Q: Which surface of the target does the binder cover?

A: It covers a stretch of strands and the neighbouring helices on an HPr-rel-A system PqqD family protein from Ignavibacteriota. The binder is a nanobody. All structures and binding outcomes here are computed predictions, not measurements.

Q: Here is the target sequence: MLNISIPKNLAVSDSGFLFLTSTGETFTLNEIGHFIFKQFQQNGTLEDVKKKVVQEYDVDPASLEKDLDDFIGQLKAYNLVETK

And the starting nanobody, numbered sequentially rather than by an antibody scheme: QVQLQESGGGLVQPGGSLRLSCAASGFTIDDHALSWVRQAPGEGREWVSGISGGDGRIDYADSVKGRFTIARDNVKNTLYLLMDSLKSDDTAVYYCAKLREIAYGGYVYTASSWGQGTQVTVSS

Structure prediction before any mutation:
Amino acid sequence: MLNISIPKNLAVSDSGFLFLTSTGETFTLNEIGHFIFKQFQQNGTLEDVKKKVVQEYDVDPASLEKDLDDFIGQLKAYNLVETK
Amino acid sequence: QVQLQESGGGLVQPGGSLRLSCAASGFTIDDHALSWVRQAPGEGREWVSGISGGDGRIDYADSVKGRFTIARDNVKNTLYLLMDSLKSDDTAVYYCAKLREIAYGGYVYTASSWGQGTQVTVSS
Repeated sequence: MLNISIPKNLAVSDSGFLFLTSTGETFTLNEIGHFIFKQFQQNGTLEDVKKKVVQEYDVDPASLEKDLDDFIGQLKAYNLVETK
Repeated sequence: QVQLQESGGGLVQPGGSLRLSCAASGFTIDDHALSWVRQAPGEGREWVSGISGGDGRIDYADSVKGRFTIARDNVKNTLYLLMDSLKSDDTAVYYCAKLREIAYGGYVYTASSWGQGTQVTVSS
């Protein structure tokens, strides 16, 4: 399990600019981070995201789990996603 | 240290044009994500436009698409906002911001930075 959802107070541009309306904080994602974030916006599962990342990028499958967990951890730390 | 200084605001009639400038020092604008954010009187801040570092991805808020153009001049280390077809709803203080980047496959620990702002007033 792990449902990743996008907070309602977060405005997201098509190109990966993020704006928290509650605090005025603004962020950007690198290309692969933006790709992953779009999957979460479309209610993609972590398993689907892992498959798509391996399909679209030259990432080491052995490090994928850790790198994805680290990325999600960063997003949670800045209140850019919610997990349930 | 990182500094951002906005200029080019002023009073303009509806339908008019302005070019805002954001001179950067302490970092190379080519390497970082930057944006324009505005704040109208009595309202919260609104994101206007952004440009990413490196790959140069550009986006605009729906309220300004087709009227505003973001650009950067790496030689002058300056970000621009070209504003056309201005409306009274565009009246605001415009800020240039250096954005915090969050990256898959690495980490980016950068503080966001803001300039002092430049006033744009659109009135008939």

How do they meet?

A: The binder's framework W47 and CDR2 D59 lie against the target around S13 and F17. CDR3 pairs its backbone with target T28 and N30, and sets its own I102 and Y104 against the helices. Each variant is compared with the incumbent, the best design so far.

Q: What happens with G105S and Y107H together in CDR3?

A: The variant ranks worse. In the starting design, G105 grazes target D67 and Y107 grazes target Q74. Afterwards the binder cannot be placed reliably, so the new contacts are unknown and neither change can be singled out.

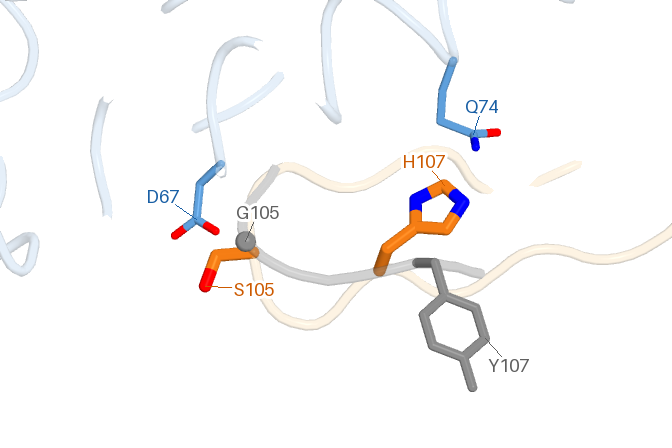
G105S and Y107H near target D67 and Q74, with old side chains gray, new ones orange and target residues blue. The close-ups each come from a single predicted structure, whose polar contacts are dashed; the discussion ignores those that don't recur across predictions.

Q: And L99H, also in CDR3?

A: It is predicted to stabilize the complex and becomes the incumbent. Leucine rests against target F17, T26 and F27. Histidine keeps those contacts, adds T28 and hydrogen-bonds to the F27 backbone, so a ring with polar nitrogens seems to suit this strand. Elsewhere, binder W114 gains target F19, while binder R57 loses its bond to target L29 and binder I102 leaves target L75.

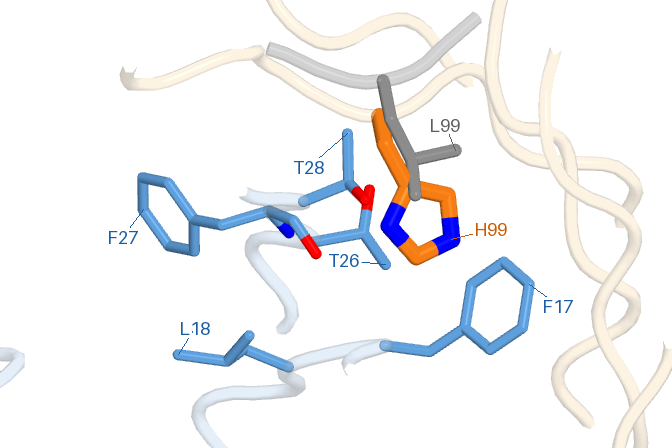
L99H with target F17, T26, F27 and T28.

Q: What does S112E do, late in CDR3?

A: The predicted effect is positive, and the change is carried forward. Serine only brushes target T26, whereas glutamate hydrogen-bonds to both its side chain and its backbone. It also lies against target E25, and the new bonds presumably outweigh that like charge. Binder W114 shifts from target F19 and G24 to T26.

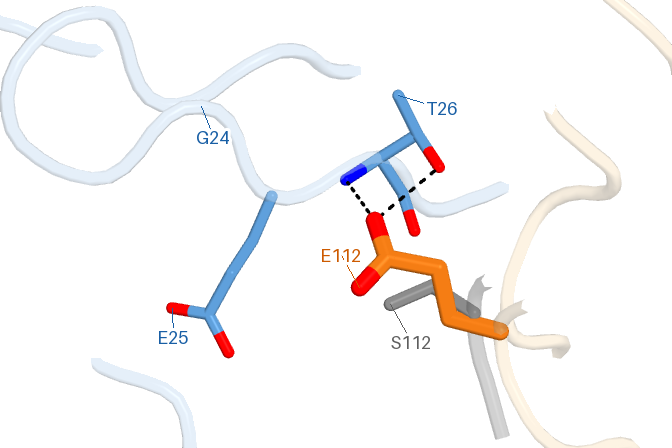
S112E beside target G24, E25 and T26.

Q: How about the CDR3 pair R100Y and Y104Q?

A: This is a far poorer predicted binder. In the incumbent, R100 pairs with the backbone of target T26 and T28 and leans on F27 and Y78. Y104 bonds through its backbone to target N30 and sits among I32, I36, D67, L68 and F71. Taking an aromatic ring from that largely hydrophobic patch could be costly, but the variant's placement is uncertain and either change may be responsible.

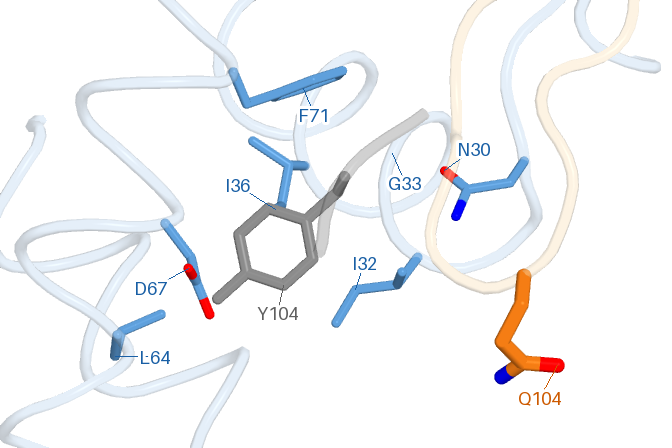
Y104Q laid onto the earlier design's pose, with target N30, I32, I36, D67 and F71.

Q: What about H99A?

A: It ranks far worse. Alanine still touches target T26 and F27 but gives up F17, T28 and the hydrogen bond. Binder D59 also loses target F17, although binder R45 gains target G24. A methyl group is probably too small to fill this site.

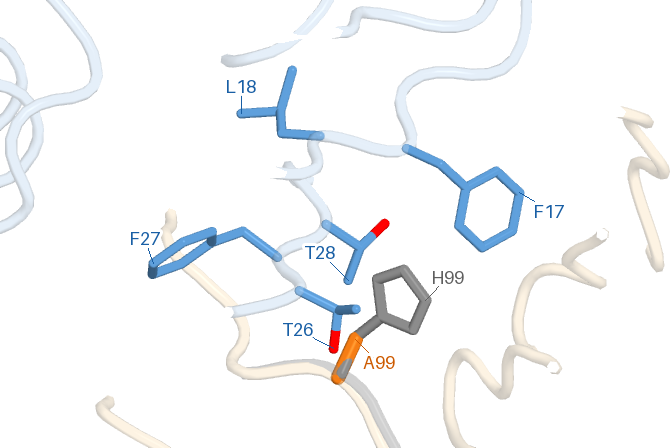
H99A with target F17, T26, F27 and T28.

Q: And A103R with V108T, both in CDR3?

A: The pair ranks better, and both join the incumbent. Like alanine, R103 touches target N30 and bonds through its backbone to Q74. T108 just reaches target Q74, where valine has no steady contact, and binder E101 gains target L29. These small differences do not show which change matters.

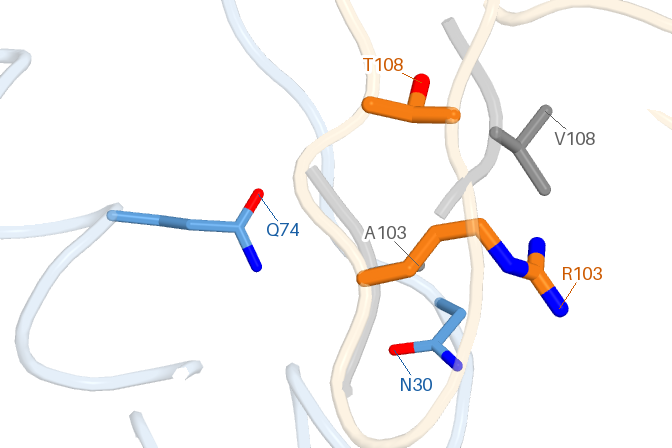
A103R and V108T near target N30 and Q74.

Q: What comes of Y109G in the same loop?

A: It gives a better predicted binder and is kept. Neither residue has a steady contact with the target. Binder R100 gains a hydrogen bond to target Y78, while binder E101 loses target L29. The benefit may be indirect, with glycine letting the loop settle differently.

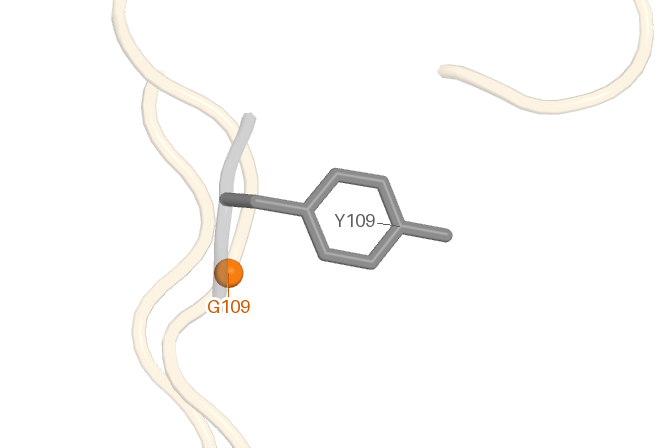
Y109G, with no target residue close enough to draw.

Q: How does E101S in CDR3 fare?

A: It is predicted to destabilize the complex greatly. Glutamate lies against target T28, which serine scarcely reaches. The longer side chain may help cover the strand, though this contact alone hardly explains so large an effect.

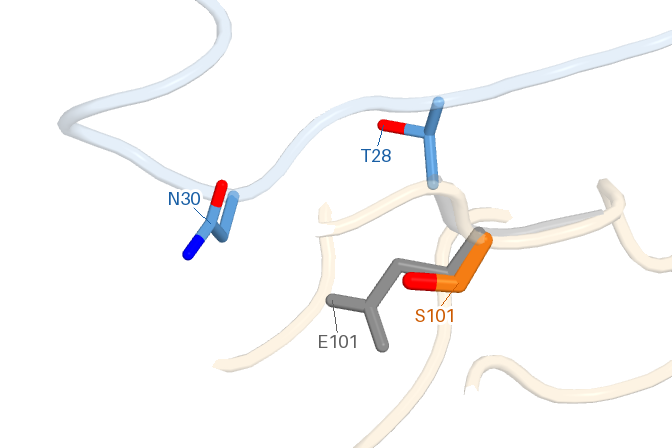
E101S beside target T28 and N30.

Q: What about R103S?

A: The predicted effect is negative. Serine retains the contact with target N30 and the backbone-mediated bond to Q74, so the contacts leave the difference unexplained.

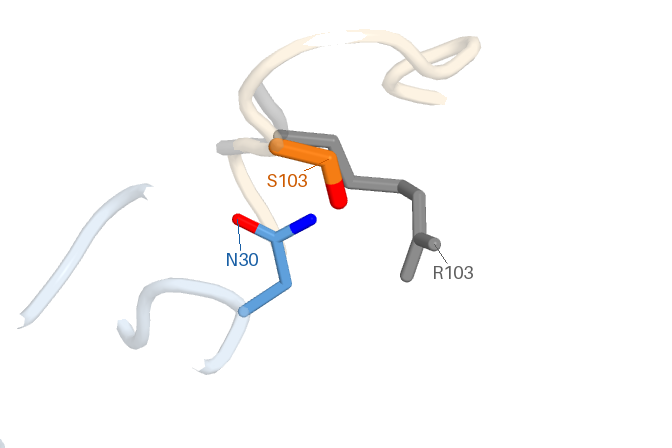
R103S beside target N30.

Q: And K98Y, at the base of CDR3?

A: That variant ranks far worse. Both residues only skim target T26, so the interface offers no clear cause. A bulky ring might disturb the way the loop is supported.

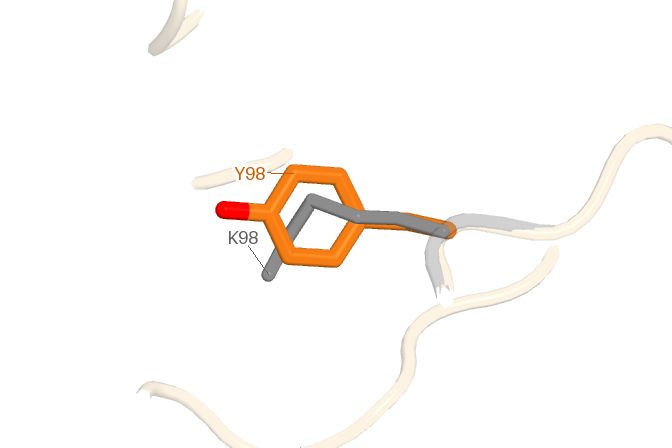
K98Y, with no target residue near enough to show.

Q: What does R100Q do?

A: Its predicted effect is strongly negative. Yet glutamine keeps the backbone pairing with target T26 and T28, the contacts with F27 and Y78, and the hydrogen bond to Y78. Arginine's charge or reach may matter in a way these contacts do not reveal.

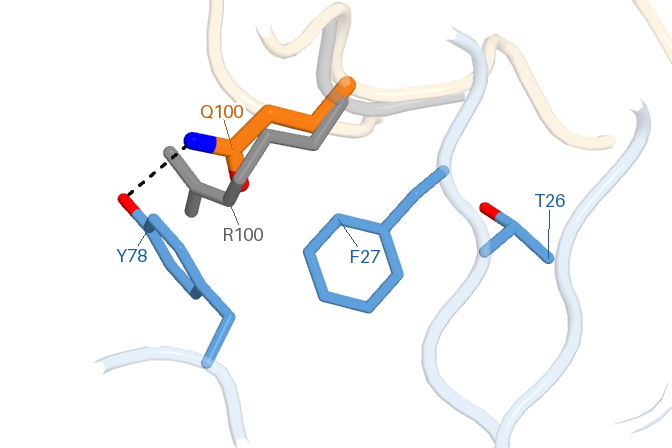
R100Q with target T26, F27 and Y78.

Q: In CDR2, what happens with I51W?

A: It makes a poorer predicted binder. Tryptophan, like isoleucine, has only glancing contact with target F17. Binder S52 gains contact with F17, and binder R57 bonds to the target S15 backbone, but such gains do not explain a decline. The large ring may fit poorly within the nanobody itself.

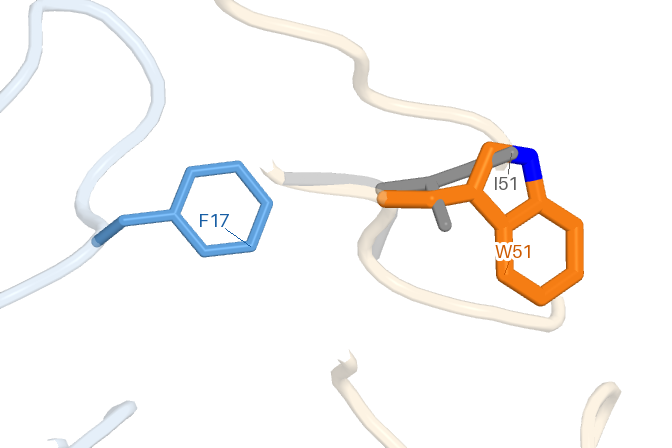
I51W near target F17.

Q: And R57L in that loop?

A: The ranking is essentially unchanged, and the incumbent stays. Either residue sits at the fringe of target S15 and F17, which suggests that this side chain contributes little.

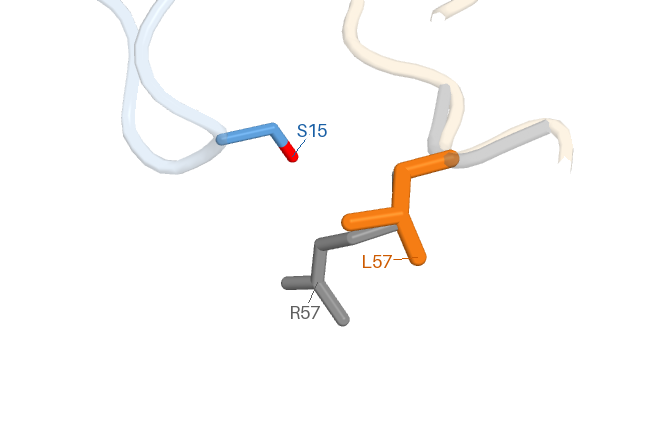
R57L near target S15.

Q: What if H99L restores the starting residue?

A: It is predicted to destabilize the complex. Leucine holds target F17, T26 and F27 but loses T28 and the bond to the F27 backbone, and binder R100 loses its pairing with target T26. Binder E101 and I102 gain target N30 and L75, respectively, apparently without compensating. This agrees with the earlier comparison of leucine and histidine.

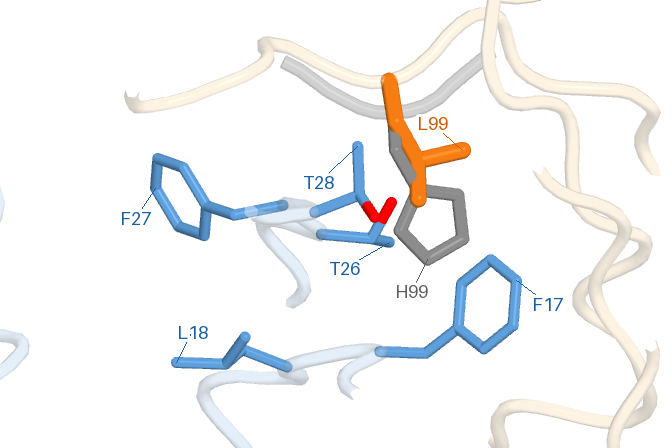
H99L with target F17, T26, F27 and T28.

Q: How does G105A compare?

A: It ranks worse, even though alanine makes fuller contact with target D67 than glycine does. The loop may need glycine's backbone freedom, or the methyl group may crowd the helix. The earlier variant containing G105S fits either reading but does not isolate the position.

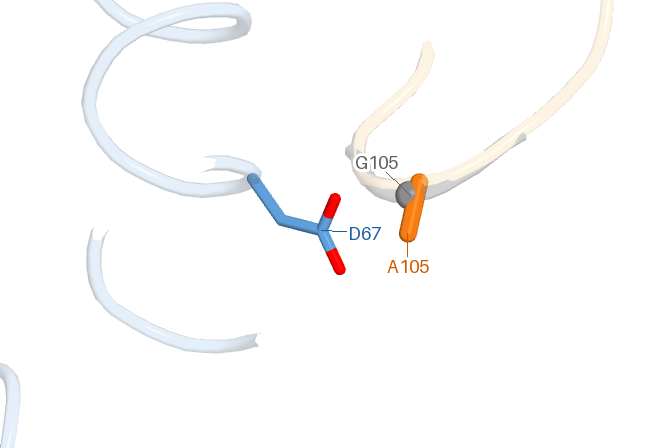
G105A beside target D67.

Q: And R103K?

A: Lysine gives a poorer predicted binder. It keeps the positive charge, the contact with target N30 and the backbone-mediated bond to Q74. Since serine and lysine both trail arginine, charge alone seems insufficient, but the contacts do not say why.

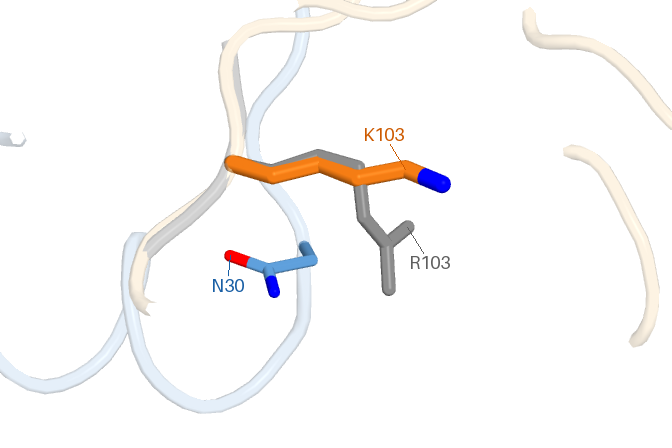
R103K beside target N30.

Q: Which design ranks best overall?

A: The one carrying L99H, A103R, V108T, Y109G and S112E. It ranks far better than the start, and its interface is predicted with confidence.

Its sequence is: QVQLQESGGGLVQPGGSLRLSCAASGFTIDDHALSWVRQAPGEGREWVSGISGGDGRIDYADSVKGRFTIARDNVKNTLYLLMDSLKSDDTAVYYCAKHREIRYGGYTGTAESWGQGTQVTVSS

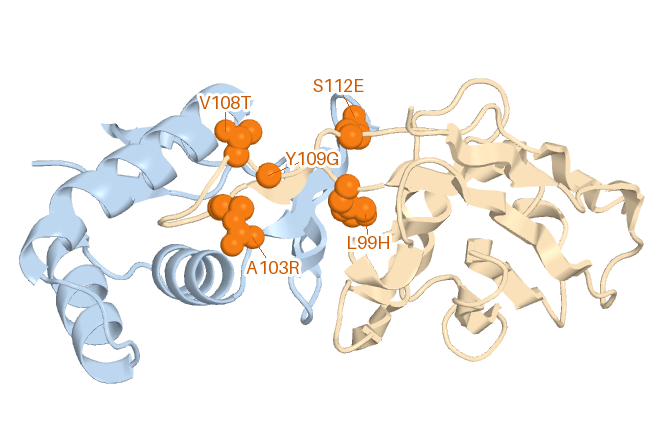
The final complex, with the target pale blue, the binder pale orange and side chains that differ from the start as orange spheres.

Q: What does this target want from a binder?

A: The predictions favor a CDR3 whose backbone, at positions 100 and 102, pairs with target T26, T28 and N30. Along that strand they favor side chains that both fill space and form hydrogen bonds: histidine at binder position 99 for the target F27 backbone, and glutamate at 112 for target T26. Binder R100, E101 and R103 outrank the replacements tried, for less evident reasons.

The modelled interface also rests on hydrophobic I102 and aromatic Y104 against the target helices, W47 over target F17 and F19, and D59 bonding to target S13 and S15, although no variant tests these four individually.

In the binder, the predictions disfavor alanine or leucine at 99, shorter side chains at 100, 101 and 103, and bulky aromatics at 51 and 98. They prefer glycine at 105 and 109, which suggests that the loop's shape matters alongside the contacts it makes.